# Shaping a nanobody against Tubby C 2

The target is Tubby C 2 from Peptoniphilaceae, possibly a single domain of the protein.

Target sequence: MIRCSLQAISRIPSVVDYTFYDESGLKLLETKGDVIQTGIASAFRELPIIPYTLSLIDADGNERFSLKKKTLVTQTAPAFTLDCPQGSVDFLEDKERFSLPNTSFYYKGVRYDLTGFVRARTFYIKCGDDVLATFRGKLIPGGKEYAMEISSDALPLAVYLGAAIVLDVYFHSY

Starting nanobody, numbered sequentially along the chain: QVQLVESGGGLVQPGRSLRLSCAASGYTFGNFSQAWYRQAPGKQRELVASITSDGRTNYADSVKGRFTISRDNGKNTVYLQMNSLKPEDTAVYYCNVFLWSYWGQGTQVTVSS

A model of the two together, with the target as the first chain:
Amino acid sequence: MIRCSLQAISRIPSVVDYTFYDESGLKLLETKGDVIQTGIASAFRELPIIPYTLSLIDADGNERFSLKKKTLVTQTAPAFTLDCPQGSVDFLEDKERFSLPNTSFYYKGVRYDLTGFVRARTFYIKCGDDVLATFRGKLIPGGKEYAMEISSDALPLAVYLGAAIVLDVYFHSY
Amino acid sequence: QVQLVESGGGLVQPGRSLRLSCAASGYTFGNFSQAWYRQAPGKQRELVASITSDGRTNYADSVKGRFTISRDNGKNTVYLQMNSLKPEDTAVYYCNVFLWSYWGQGTQVTVSS
């Protein structure tokens, strides 16, 4: 198990900055670029007509991954696309699933699901019955902090971190 | 707390060999990829070699065929066997887990005649 945290801090109601810290509190990555989040609370998706790109920058100024929100100009569910050196991942809604979160993605042909308990601010990345990561959110001044536990290298680090951001974007107001 | 301690560096002549070790603690070592990076003076830190939890390896083009990464999950240790050393291999070598921020002091490797 490797532990880290994510702080999601609102500069203004619709703009959230994301920063990752290691277990000792050292800053690992922070967002750069257009960081426009939905103003819609609850389980409702972001404002679907405003696309944006987040760049996750390390202390040396290098981009480690990017996260792009796609525009909902079609009838398909909104998707986030994550790009990192290990490849690209599309975060999709599983319309067959009744519980929230209902987001899923594929990596190297294998399906992973984002699940959890929105009201408890507790989320999981799962492959079948295997829990690959746990994200536990709490309110802090100016936003939220998620305690993150990562169980293995089954996914790139960027995918674990990007999934946490996607979950906060969907459920930021909870 | 993740801790990584590098050792095995030194001063060697071109064409010689060194074996670097990295002792790891504070996490489930067998579940995570391990990597060796190096940083020469005035240069950015670069990936040298990596090994996944299931043993798959990757190498920088400049070291392929000369360097070998390996792991011993029983000892929570990752190794870098460096053969046919060249002056351009001179750097501080760091081990890393899962492309994370945990960097130790590193171990100096100096290759000069």

All structures and outcomes here are computed, so every statement about binding is a prediction rather than a measurement.

## 1. Val97→Lys

The first step, Val97→Lys in the binder's CDR3, is strongly disfavored by the calculation. Valine only grazes the target's Ile2, and with lysine no reliable binding pose emerges. A long, charged side chain may be hard to accommodate beside this nonpolar residue, or may disturb the base of the loop. The starting nanobody remains the working design.

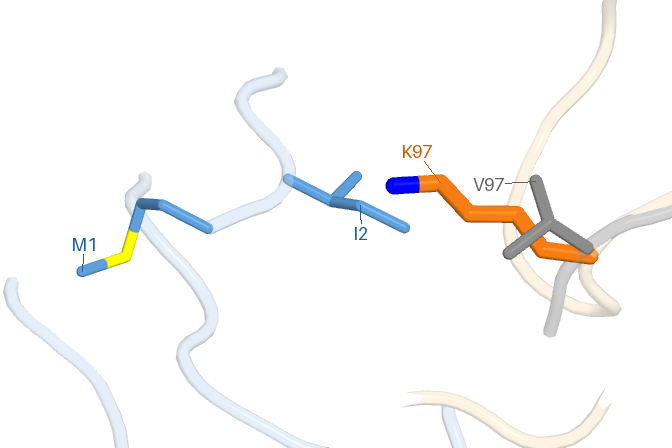
Val97→Lys near target Met1 and Ile2, with the old side chain gray, the new one orange and the target's residues blue. Dashes in these pictures mark polar contacts in a single prediction; a bond that most other predictions lack is treated as absent in the text.

## 2. Leu99→Phe

The calculation favors Leu99→Phe, also in CDR3. Leucine brushes the target's Arg64, Gln86 and Leu157, whereas phenylalanine keeps only the light touch on Leu157. The binder's Tyr102 also loosens its contact with target Asp22. An aromatic ring is a reasonable neighbor for leucine, but these contacts do not explain the gain. Phe99 enters the working design.

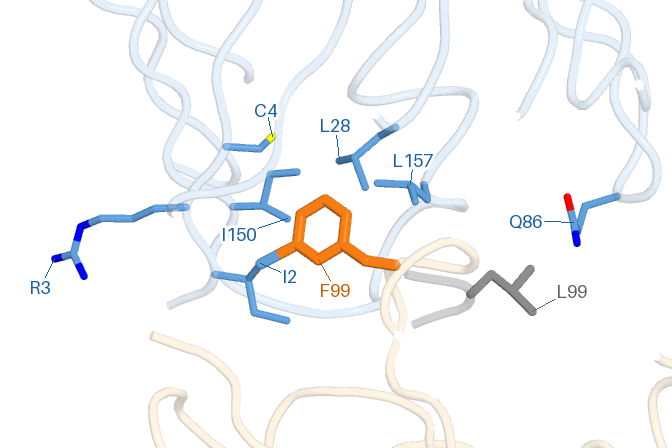
Leu99→Phe among target residues including Ile2, Gln86, Ile150 and Leu157.

## 3. Phe32→Leu, Phe98→His, Phe99→Tyr, Ser101→Thr

Together, these mutations are strongly disfavored. In the working design, Phe32 of CDR1 rests against the target's Met1, Ile2 and Ile150 through Ser152. In CDR3, Phe98 meets target Ile150, Asp153, Pro156, Leu157 and Tyr160, while Ser101 lies against target Leu28. The variant has no dependable pose and is dropped. Shrinking one ring and making the others more polar plausibly weakens nonpolar packing, though no single mutation can be blamed.

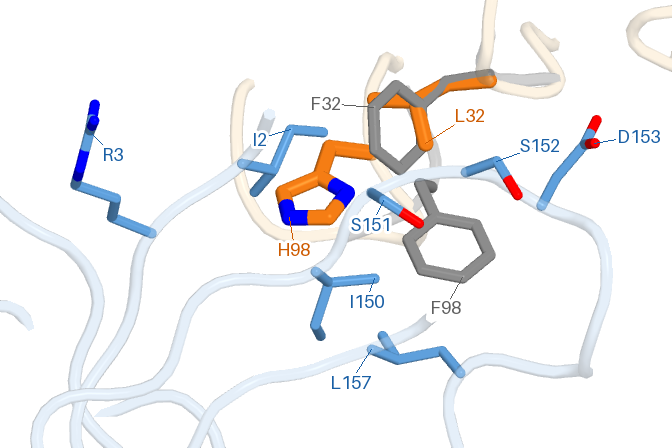
Phe98→His and Phe32→Leu with target Ile2, Ile150 through Asp153, and Leu157.

## 4. Ser33→Asn

Ser33→Asn in CDR1 is heavily disfavored by the calculation. The serine's backbone makes a hydrogen bond to target Asp153. Asparagine could in principle do the same, yet the complex is no longer placed with confidence. One inference is that a larger side chain crowds the site or alters the loop's shape. Ser33 stays.

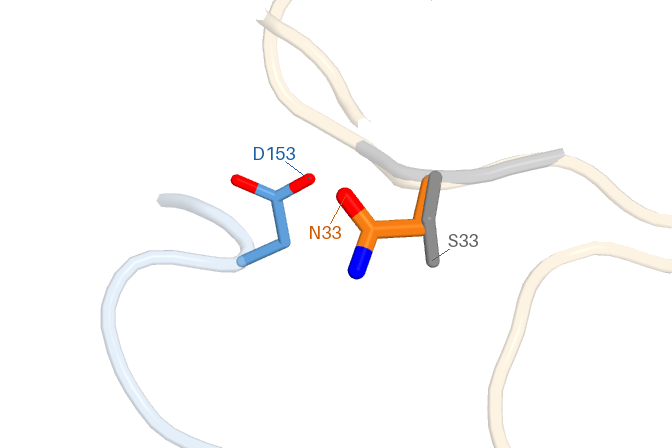
Ser33→Asn beside target Asp153.

## 5. Gly30→Asp, Thr52→Ser, Phe99→Ile, Trp100→Tyr

The calculation strongly disfavors this combination. The binder's Gly30 has no lasting target contact, and Thr52 in CDR2 just reaches target Asp153. Trp100 sits against target Leu157, which Phe99 touches lightly. The variant yields no trustworthy pose and is set aside. Reduced nonpolar surface near that leucine or lost glycine flexibility could contribute, but the effects cannot be separated.

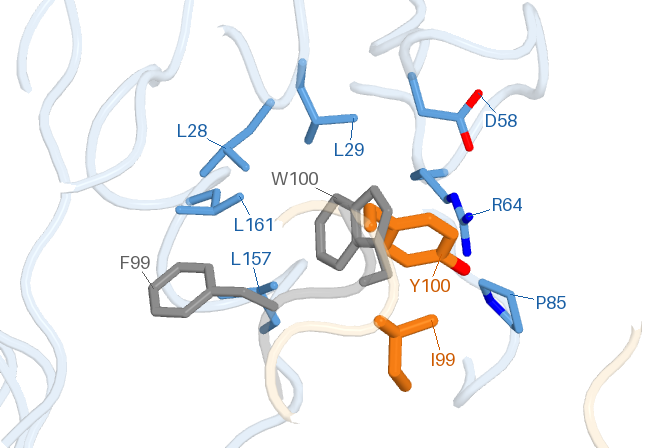
Trp100→Tyr and Phe99→Ile near target Leu28, Arg64, Leu157 and Leu161.

## 6. Ser33→Ile, Phe98→Tyr, Phe99→Leu, Tyr102→Asp

This set is also sharply disfavored. It enlarges residue 33 beside target Asp153, adds a hydroxyl to the well-packed Phe98 ring and undoes step 2. It also puts an acid at position 102, where tyrosine skims the target's Asp22. With no credible pose to inspect, crowding at 33 and charge repulsion at 102 remain only possibilities. The working design is unchanged.

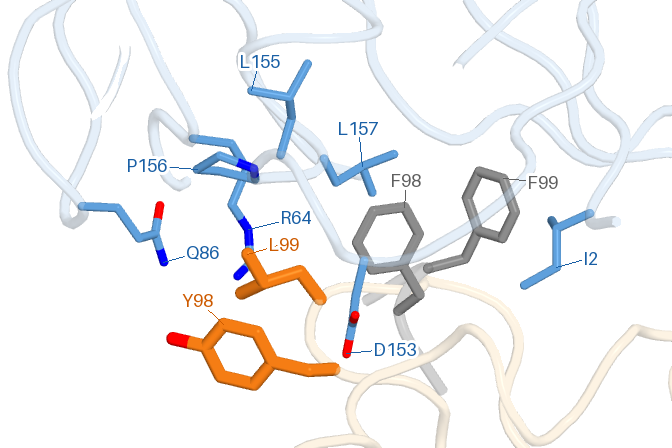
Phe98→Tyr and Phe99→Leu with target Ile2, Asp153, Pro156 and Leu157.

## 7. Phe32→Met, Ser53→Lys, Phe98→Ile, Phe99→Tyr

These substitutions are disfavored by a wide margin. They remove the rings of Phe32 and Phe98, both of which contact target Ile150, and make residue 99 more polar. They also replace Ser53 of CDR2, which hydrogen-bonds to target Asp153 through backbone and side chain. The variant finds no convincing pose and is discarded. Methionine and isoleucine are hydrophobic, so shape may matter as well as polarity, although the other mutations cloud that reading.

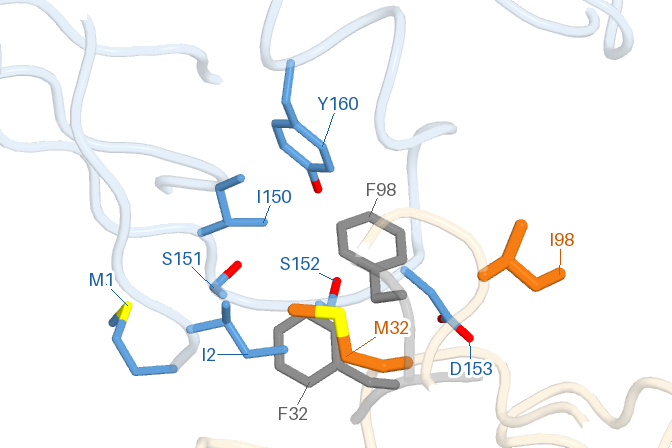
Phe32→Met and Phe98→Ile with target Met1, Ile2, Ile150 through Asp153, and Tyr160.

## 8. Thr28→Asn, Arg56→Ser, Phe98→Lys, Trp100→Leu

This combination is favored by the calculation. The binder shifts on the target. In CDR1, Asn28 keeps threonine's hydrogen bond to the backbone of target Met1, adds one to the backbone of Ser151 and nestles against that serine. In CDR2, Ser56 makes no persistent contact, but the change removes a positive charge that lay close to target Lys108.

In CDR3, Lys98 gives up the extensive contacts of Phe98. The neighboring Phe99 now lies against target Ile150 and Asp153, as well as Ile2, Leu157 and Tyr160, apparently taking over much of that role. Leu100 retains tryptophan's contact with target Leu157 and also reaches Ile2, a good match of aliphatic side chains.

Elsewhere, the binder's Ser33 gains a side-chain hydrogen bond to target Asp153, Ser53 loses its bonds to that residue, and Phe32 moves off target Met1. Repacking, added hydrogen bonds and relief of repulsion may all help, but none is tested alone. All four mutations pass into the working design.

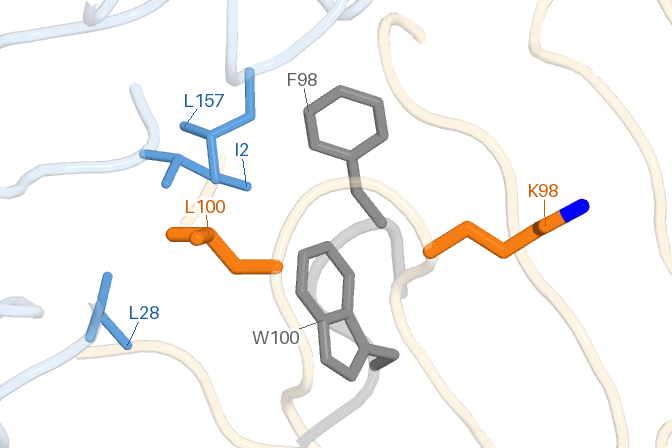
Trp100→Leu and Phe98→Lys with target Ile2, Leu28 and Leu157.

## 9. Ser53→Lys

On its own, Ser53→Lys is disfavored. Serine now only skirts target Asp153, and lysine makes glancing contact with Ser152, Asp153 and Ala154. Despite the opposite charges, no salt bridge appears. The contacts offer no clear cause for the loss, but a nearby acid is evidently not enough to reward a lysine here. Ser53 is retained.

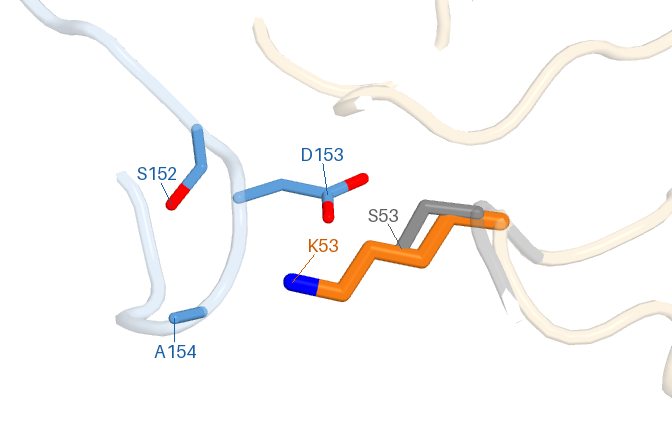
Ser53→Lys beside target Ser152, Asp153 and Ala154.

## 10. Asn28→Arg, Phe32→Tyr, Phe99→Trp, Leu100→Ile

The calculation heavily disfavors this group. Asn28 bonds to the target backbone, while Phe32, Phe99 and Leu100 all gather around target Ile2. The mutations enlarge the first three residues and move the branch point of the last, and no pose can be assigned reliably. An already snug interface may lack room for the extra bulk. None of the changes is kept.

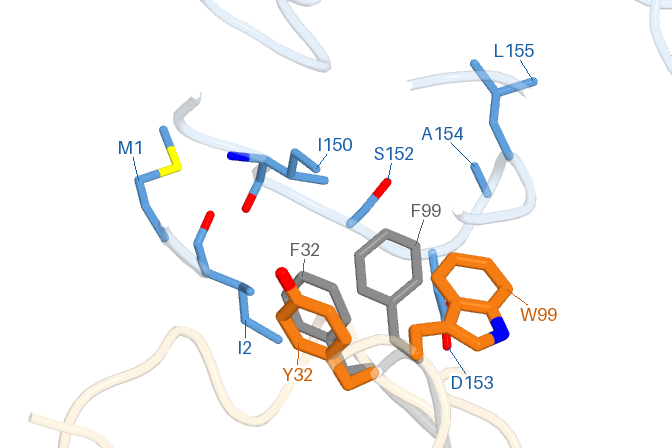
Phe99→Trp and Phe32→Tyr with target Met1, Ile2, Ile150 and Asp153.

## 11. Tyr27→Ile, Ser53→Gln, Leu100→Gly, Tyr102→Ser

The resulting variant is strongly disfavored. Tyr27 in CDR1 leans on target Ile2, and Leu100 spans target Ile2 and Leu157. Ser53 and Tyr102 make only marginal contacts. Removing a ring at 27 and the entire side chain at 100 could leave the nonpolar patch uncovered, but the pose is too uncertain to confirm this. The working design stands.

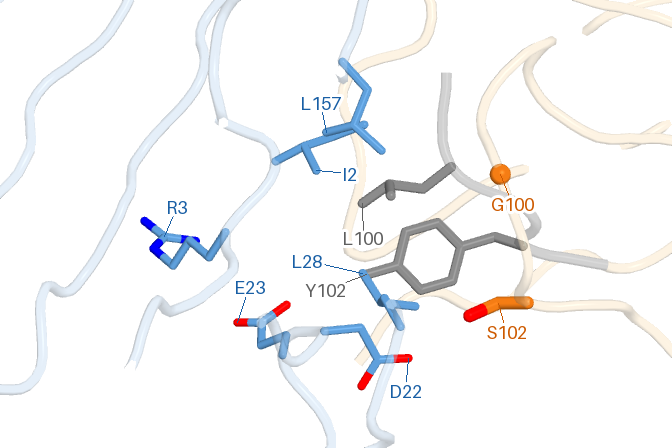
Leu100→Gly and Tyr102→Ser near target Ile2, Arg3, Asp22, Glu23 and Leu157.

## 12. Phe32→Ala, Phe99→Leu, Leu100→Ser, Tyr102→Gly

This step, too, is sharply disfavored by the calculation. Every replacement is smaller, and positions 32, 99 and 100 supply much of the binder's cover over target Ile2, Ile150 and Leu157. No well-defined complex is predicted. Lost hydrophobic contact is a likely reason, though each position's share is unknown. The variant is not carried forward.

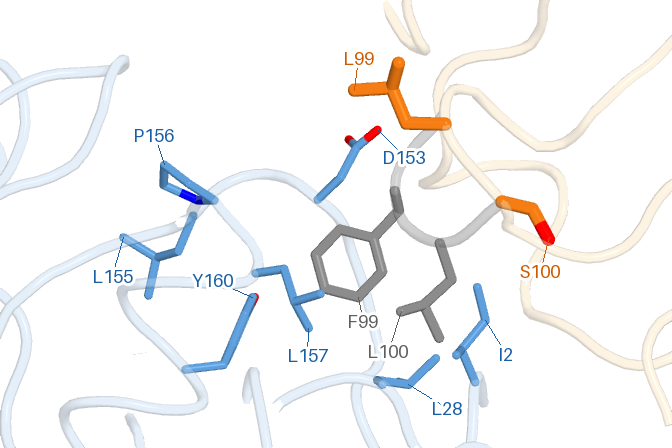
Phe99→Leu and Leu100→Ser with target Ile2, Asp153, Leu157 and Tyr160.

## 13. Gly26→Val, Asn28→Thr, Phe32→Asp, Tyr102→Gln

The calculation disfavors these mutations by a large margin. Gly26 lightly touches target Met1, Asn28 bonds to the target backbone at Met1 and Ser151, and Tyr102 is peripheral. Phe32→Asp is the most drastic change chemically, putting a negative charge where a ring meets target Ile2, Ile150 and the acidic Asp153. That makes it a suspect, but the variant gives no usable pose and isolates nothing. It is dropped.

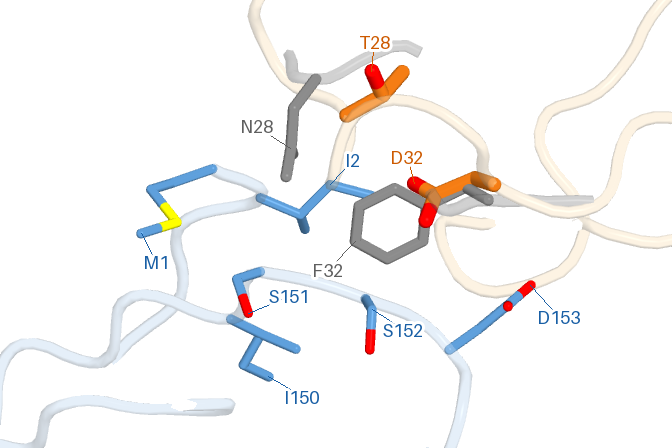
Phe32→Asp and Asn28→Thr with target Met1, Ile2 and Ile150 through Asp153.

## 14. Tyr102→Asn

Tyr102→Asn, at the end of CDR3, is disfavored. Tyrosine brushes target Ile2, Arg3, Asp22 and Glu23, whereas the shorter asparagine holds no steady contact. The backbone of the binder's Gln1 gains a hydrogen bond to target Glu23, without making up the difference. Light contacts from a large ring thus seem useful at the rim, and Tyr102 is kept.

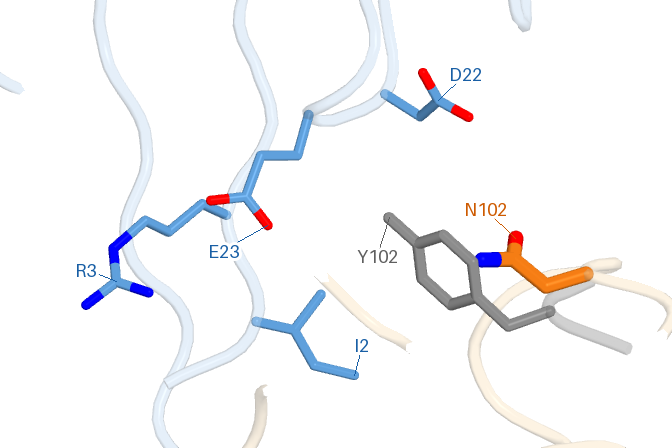
Tyr102→Asn near target Ile2, Arg3, Asp22 and Glu23.

## 15. Tyr27→Leu

Tyr27→Leu is strongly disfavored by the calculation. Tyrosine rests on target Ile2, while leucine merely grazes Met1. The pose shifts, the binder's Asn28 loses its hydrogen bonds to the target backbone at Met1 and Ser151, and Phe32 parts from target Ile150. The tyrosine ring therefore appears to position its CDR1 neighbors in a way leucine cannot. Tyr27 stays.

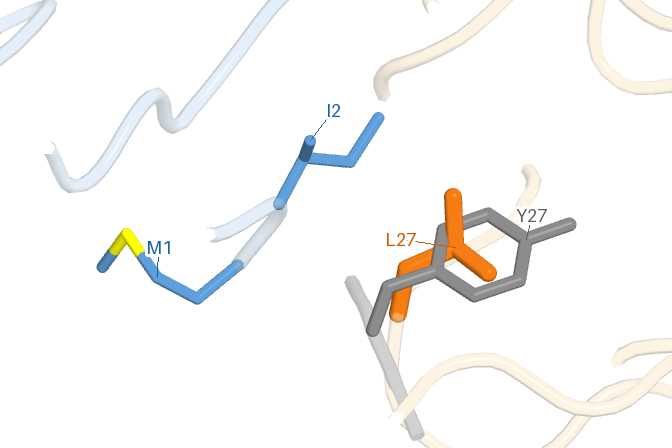
Tyr27→Leu beside target Met1 and Ile2.

## What the predictions favor

The best design overall comes from step 8 and carries Thr28→Asn, Arg56→Ser, Phe98→Lys, Leu99→Phe and Trp100→Leu. The calculation strongly favors it over the start, although confidence in its predicted interface is only moderate.

Final sequence: QVQLVESGGGLVQPGRSLRLSCAASGYNFGNFSQAWYRQAPGKQRELVASITSDGSTNYADSVKGRFTISRDNGKNTVYLQMNSLKPEDTAVYYCNVKFLSYWGQGTQVTVSS

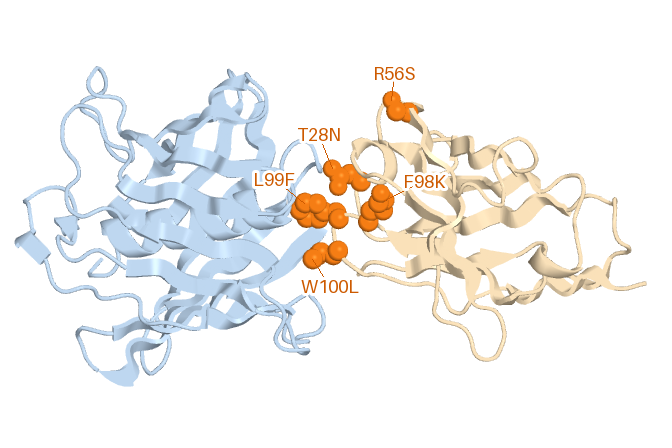
The final complex, with the target pale blue, the binder pale orange and the side chains that differ from the start as orange spheres.

The predictions favor nonpolar cover over the target's Ile2, Ile150, Leu157 and Tyr160. The binder provides it with phenylalanines at 32 and 99, leucine at 100 and a tyrosine at 27 that seems to brace CDR1. The ring at 98 is dispensable in the shifted pose, where Phe99 serves that patch.

The adjoining target loop, Ser151 through Asp153, suits compact polar partners. The binder's Asn28 bonds to the target backbone at Met1 and Ser151, Asn31 bonds to it at Ser151 and Asp153, and Ser33 engages Asp153. A neutral residue at binder position 56 may help by avoiding repulsion from target Lys108.

Single mutations argue against lysine at binder positions 53 and 97, asparagine at 33 and 102, and leucine at 27. The combined mutations suggest, less firmly, that a design should avoid shrinking, enlarging or charging the phenylalanines at 32 and 99, or stripping the nonpolar side chain from position 100.